The site on this tetratricopeptide repeat protein from Helicobacter pylori posed a problem of mixed chemistry. Its helices presented aromatic and aliphatic patches interspersed with charged and polar groups, so a binder had to cover greasy surface while accommodating its polar neighbours. All structures and outcomes here were computed, and only experiments could confirm the predicted effects on binding.

Target sequence: AKGVQKDLKKALANFKRGCHLKDGASCVSLGYMYEAGMNVRQNEEEALNLYKKGCSLKEGSGCYNVAVMYYTGKGAPKDLDKATSYYKKGCALGFSGSCKILEVVGKKSDNLQDDAQNDTQDDTQ

Starting minibinder, 92 residues: NKKKEELKEAAQDLLNFIKKLIKKLKKEYKELSKKGDNEEIEEIKKRLKEAIKLYKKLAKEEEIDVEELIELHIKAQKLKDQIIIEKAALAQ

The predicted pose of the binder on its target:
């Protein structure tokens, strides 16, 4: 019993430190550890928060992961508009997987019609 | 038609992504095999099998639908995230 668990404990500590120091990639890795329960108790809400922090730090993979969590309803209620918004952010930051997915899913984020208004999409309720 | 062409293009991009991941894992497997670390080799073999399975599943699809493409894309990205963490636990 020596090696694997100690290595994950060291990785966790390093990702926590990196995220605290505003390394967006570390925040994303830490978020995945919480999502998967790797050396921590699994916690999807914490994972989502950490992915959002990575996204705000310009890490495109963080934006992608936020989009996936809203798309699947993990860590927060399913919300396709937010998912699309975060896919767009990841694409704009150079995370190319988000760009291609965004083009094919046919989301109505701003949609085809552009209803012109620009938006007030959410307050149409 | 246009949406179908975009779907094929996205599927091809995902295949290329998984192929690059497989190449990285094969290189890593060869290097670790020289060192003889069995637990680390077994993790890489497991990730490699998962990546090949994803590649074969996607490569078989002549007409992938949007939901399946998104599902496979998610699985591929989560596999990459897991590999990153496992490498960090080994290397540093």

The binder's third helix supplied most of the interface. Its I70, H73, I74 and Q77 lay against a surface that included target Y64, V68, Y71, F95 and I101, while its I85 sat among target F15, S29, Y32, M33 and M38. Each variant was made from the template, meaning the best design up to that point.

## Variant 1: position 81

D81->N scored about level with the template and was not kept. In the third helix, the aspartate had rested against target Y32 and hydrogen-bonded to target N65. Asparagine retained only the Y32 contact, and the salt bridge from binder K78 to target E35 also disappeared. The contacts did not explain why these losses were tolerated.

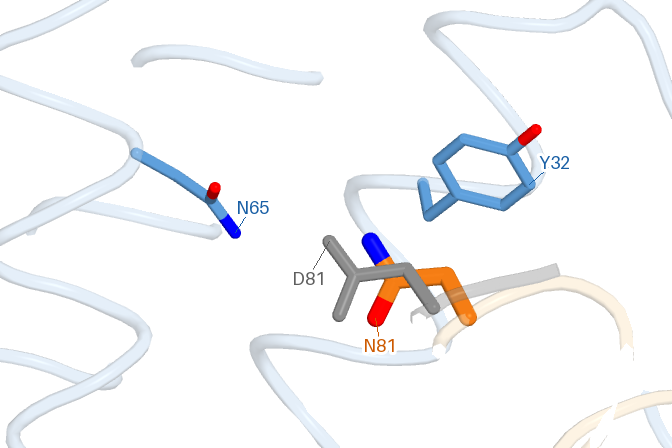
D81->N beside target Y32 and N65, with the old side chain gray, the new one orange and target residues blue. Here and below, any dashes link polar atoms that lie close in one sampled model; the description keeps to bonds found in a majority of the models.

## Variant 2: positions 28, 82 and 88

Together, E28->Q, Q82->K and A88->H scored below the template. Binder position 28, in the first helix, had no stable target contact either way. In the third helix, positions 82 and 88 still touched target Y32 and F15, respectively. Elsewhere, contact with target G97 and a backbone hydrogen bond with target K10 were lost, but no single replacement could be blamed.

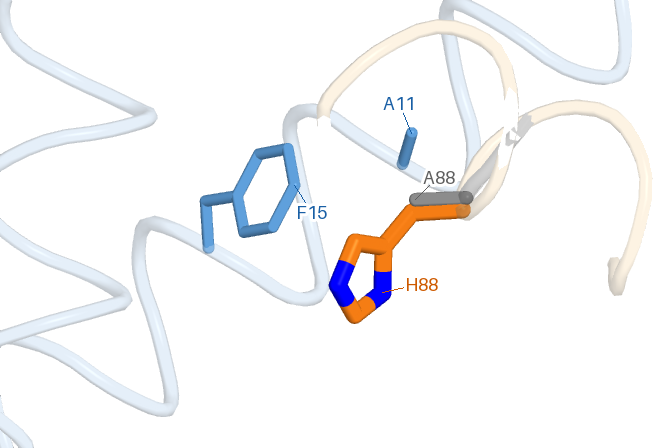
A88->H with target A11 and F15.

## Variant 3: position 85

With I85->Y, the design scored much like the template, which stayed in place. Tyrosine kept the isoleucine's contacts with target F15, Y32, M33 and M38, but not S29. The binder shifted, bringing its first helix against target E103, K107 and K108 and taking its K78 off target Y32. The ring seemed to be accommodated without net benefit.

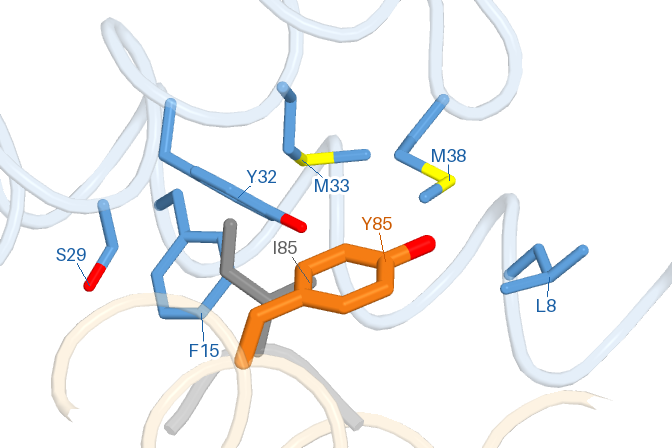
I85->Y among target F15, S29, Y32, M33 and M38.

## Variant 4: position 85

I85->H scored below the template. Histidine touched the same target residues as tyrosine had, and the binder again shifted. Its more polar ring was probably a poorer match for a patch dominated by aromatic and methionine side chains.

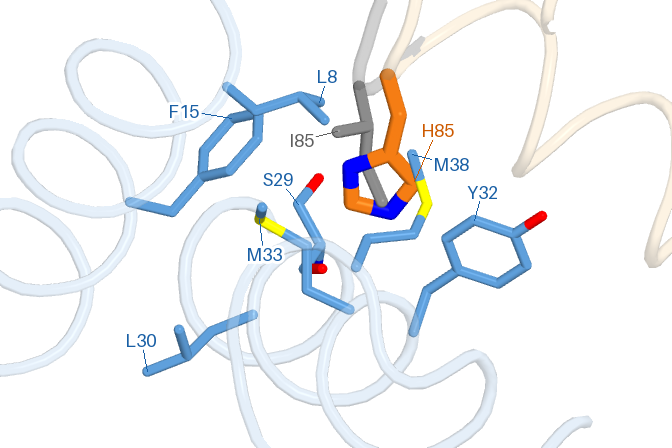
I85->H among target F15, Y32, M33 and M38.

## Variant 5: positions 13, 78 and 89

The combination of D13->S, K78->R and A89->L scored far below the template. Binder D13, in the first helix, had formed a salt bridge with target K100, and binder K78 another with target E35. Binder A89 had nestled against target D7 and L8. The variant could not be placed reliably, so its contacts were unknown. A lost charge pair or crowding by leucine might have contributed.

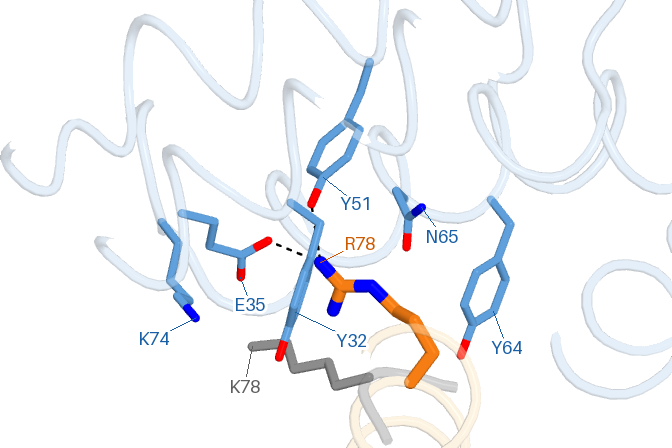
K78->R near target Y32, E35 and K74.

## Variant 6: positions 43, 78 and 84

E43->N, K78->I and I84->L also scored far below the template. Binder E43 and I84 had only grazed target V4 and S29, respectively, whereas binder K78 had paired with target E35. No dependable binding arrangement emerged. Isoleucine's inability to form a salt bridge was a plausible cause, though the three effects could not be separated.

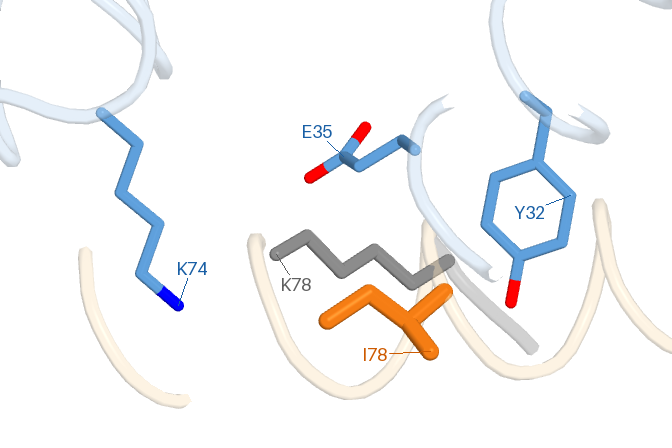
K78->I, overlaid on the template's pose, near target Y32, E35 and K74.

## Variant 7: position 77

The single replacement Q77->R scored below the template. Midway along the third helix, glutamine had lain against target Y64 and F95, while arginine kept only Y64. The longer, charged side chain may have fitted this aromatic surface less well.

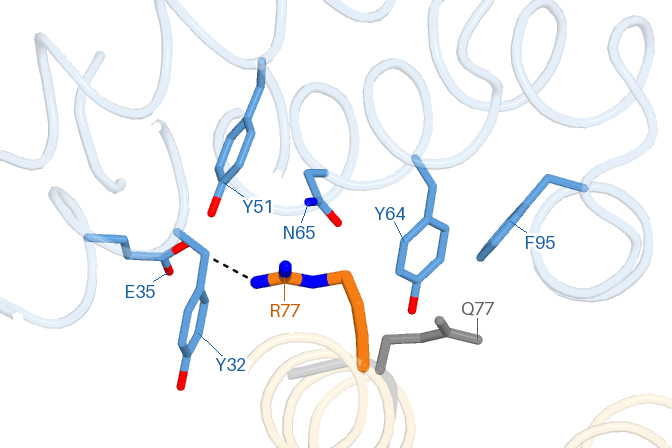
Q77->R with surrounding target residues, including Y64, N65 and F95.

## Variant 8: positions 10, 39 and 69

A design carrying A10->L, E39->R and L69->N scored far below the template. Binder A10 had just brushed target K100 and V104, binder loop residue E39 had no steady partner, and binder L69 had covered target I101. The new placement was too uncertain to interpret. Added bulk at position 10 or lost hydrophobic packing at 69 could have been responsible.

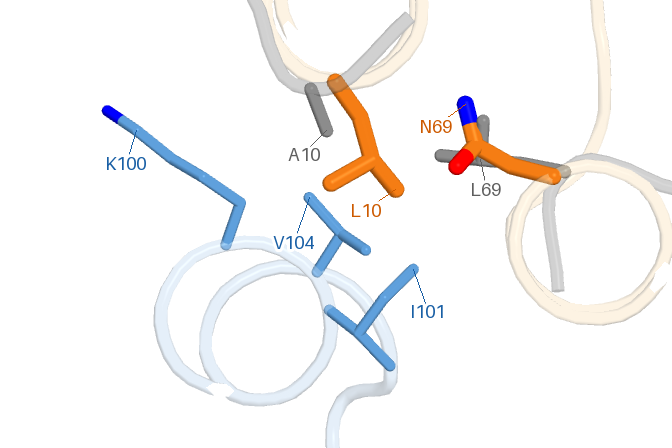
A10->L and L69->N, overlaid on the template's pose, near target K100, I101 and V104.

## Variant 9: position 85

I85->F scored on a par with the template and was not adopted. Phenylalanine preserved all of the isoleucine's partners, but the binder moved. Its first helix gained contacts with target E103, V104 and K107, while its K78 and D81 left target Y32. As with tyrosine, gains and losses may have cancelled.

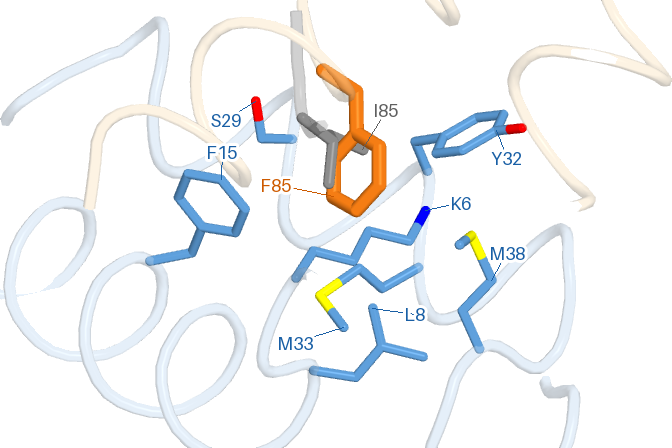
I85->F among target F15, S29, Y32, M33 and M38.

## Variant 10: position 85

I85->V scored above the template and was carried forward. Valine, one carbon smaller, still touched target F15, S29, M33 and M38 but no longer reached Y32, and binder I70 lost contact with target I101. Extra contacts therefore did not explain the gain. A compact, nonpolar side chain perhaps fitted the patch more comfortably, without the shift seen with each ring.

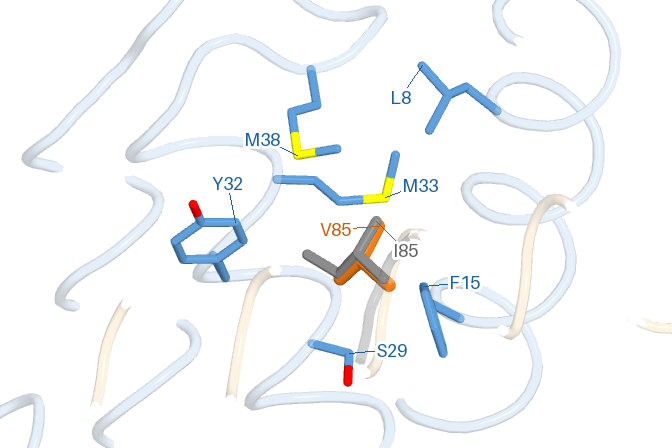
I85->V among target F15, S29, Y32, M33 and M38.

## Variant 11: position 30

The charge reversal K30->E scored about the same as the new template and was set aside. Neither side chain at this first-helix position held a lasting contact with the target, consistent with the unchanged result. Binder E39 picked up a contact with target V4, to no evident advantage.

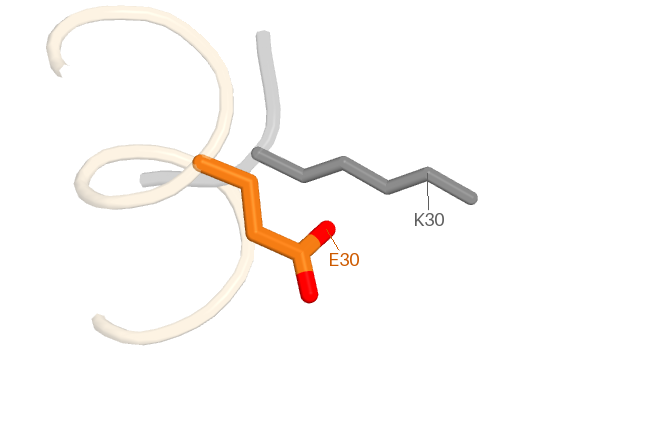
K30->E, with no target residue close enough to be drawn.

## Variant 12: position 70

With I70->W, the design scored below the template. Early in the third helix, isoleucine had touched target Y71 and V105. Tryptophan spread across target Y64, V68, Y71, Y87 and I101, giving up V105. The broader coverage did not help, possibly because the rigid indole was awkward to seat between the target's helices.

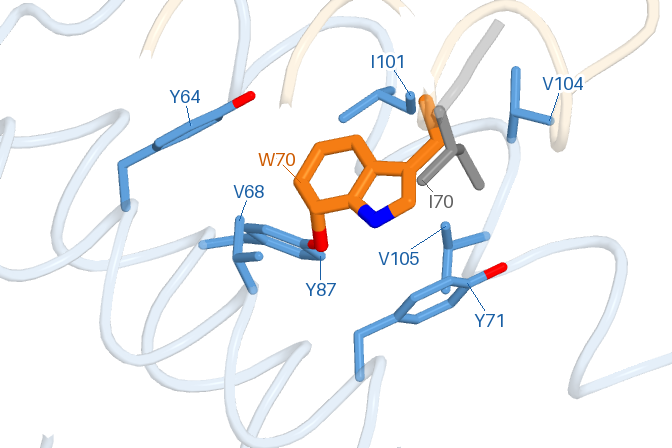
I70->W among target Y64, V68, Y71, Y87, I101 and V105.

## Variant 13: position 78

On its own, K78->M scored below the template. The lysine's salt bridge with target E35 gave way to methionine packing against target Y32, and binder Q77 lost touch with target F95. Since methionine offered similar reach without a charge, the result suggested that pairing with the glutamate was worth more here than nonpolar contact.

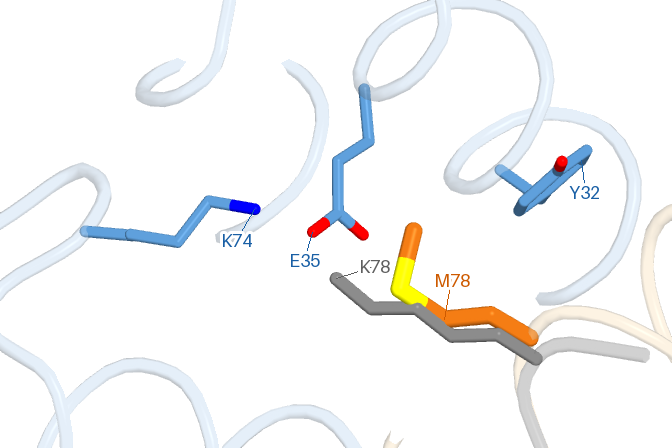
K78->M near target Y32, E35 and K74.

## Variant 14: positions 1, 11 and 40

Together, N1->S, A11->Q and E40->Y scored above the template, and all three were kept. Binder positions 1 and 11 had no persistent target contacts before or after. In the second helix, E40 had also lacked a steady partner, whereas tyrosine lay against target V4 and D7 and hydrogen-bonded to D7. Exchanging an acid near that aspartate for an aromatic hydrogen-bond donor was a likely explanation, but it was never tested alone.

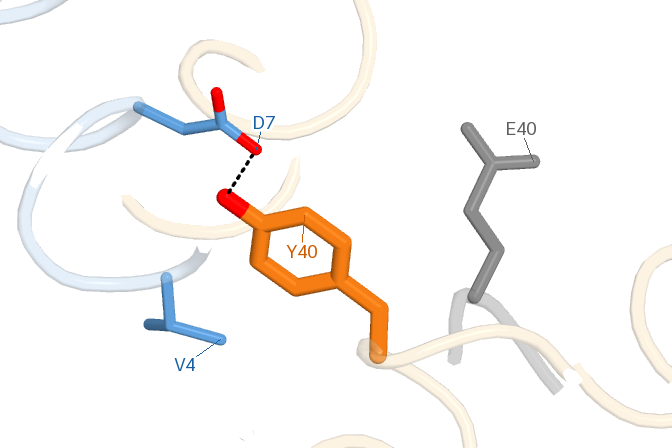
E40->Y beside target V4 and D7.

## Variant 15: positions 3, 81 and 84

K3->A, D81->N and I84->T scored below the updated template. Binder position 3 stayed without a stable contact, and position 84 still only skimmed target S29. Asparagine at 81 again lost the hydrogen bond to target N65. Because that replacement alone had been neutral in the starting design, the drop could not be assigned to it.

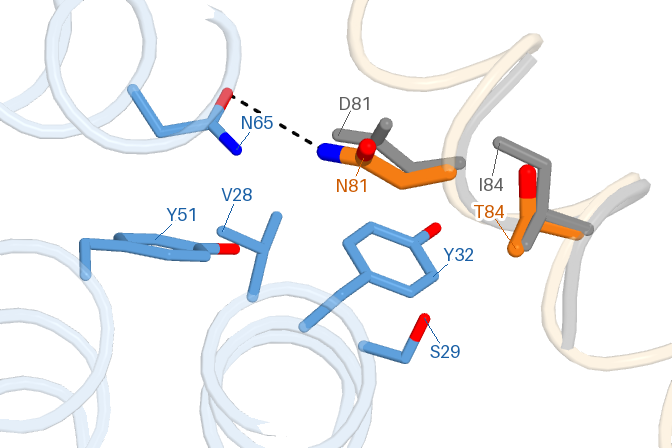
D81->N and I84->T near target S29, Y32 and N65.

## Variant 16: positions 40, 70 and 77

The set Y40->N, I70->Q and Q77->N scored roughly even with the template and was not retained. Binder N40 lost the tyrosine's contacts with target V4 and D7, and binder N77 kept target Y64 but not F95. Binder Q70 stayed on target Y71, exchanged I101 for V105 and hydrogen-bonded to target Y87. That bond may have offset the losses.

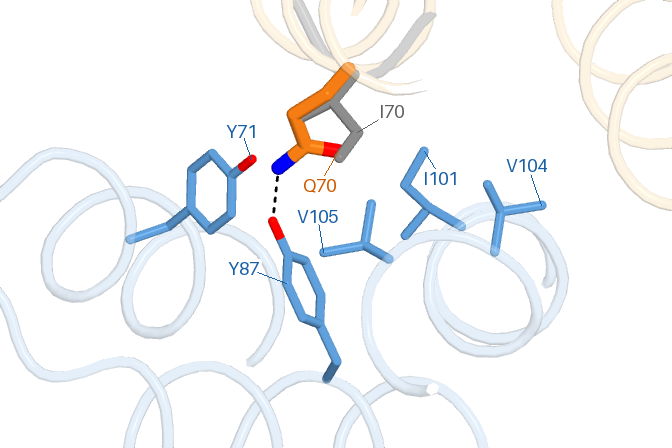
I70->Q among target Y71, Y87, I101 and V105.

## The resulting design

The best design overall was variant 14, which scored above the starting design and carried N1->S, A11->Q, E40->Y and I85->V. Its interface was predicted with confidence.

Final sequence: SKKKEELKEAQQDLLNFIKKLIKKLKKEYKELSKKGDNEYIEEIKKRLKEAIKLYKKLAKEEEIDVEELIELHIKAQKLKDQIIVEKAALAQ

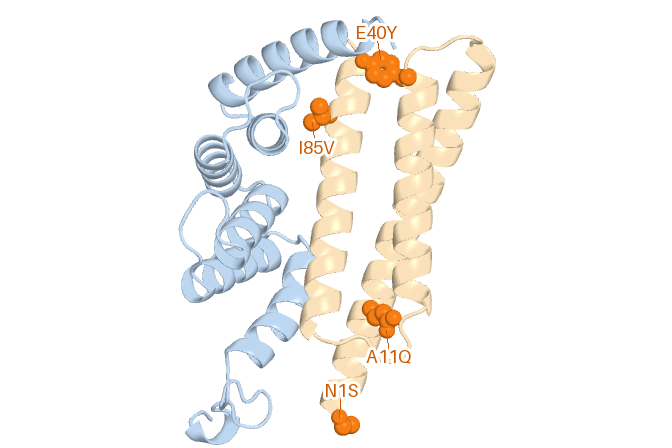
The whole final complex, with the target pale blue, the binder pale orange and side chains that differ from the start as orange spheres.

## What the predictions favored

The modelled interface rested on the binder's third helix, with I70, H73, I74 and Q77 covering the surface around target Y64, Y71 and I101. The predictions favored lysine at binder position 78, opposite target E35, and a small nonpolar valine at 85, against target F15, M33 and M38. Binder D81 hydrogen-bonded to target N65, although asparagine alone was tolerated there. Beyond that helix, binder L7 and D13 met target V104 and K100, and tyrosine at 40 appeared useful beside target V4 and D7, on evidence from combined replacements only.

The predictions argued against tryptophan at binder position 70, arginine at 77, methionine at 78 and histidine at 85, while phenylalanine or tyrosine at 85 brought no gain. The largest drops came from combinations that altered binder K78 or L69, although neither was isolated as the cause. Overall, the predictions favored matched charges and modestly sized side chains along the third helix over added bulk.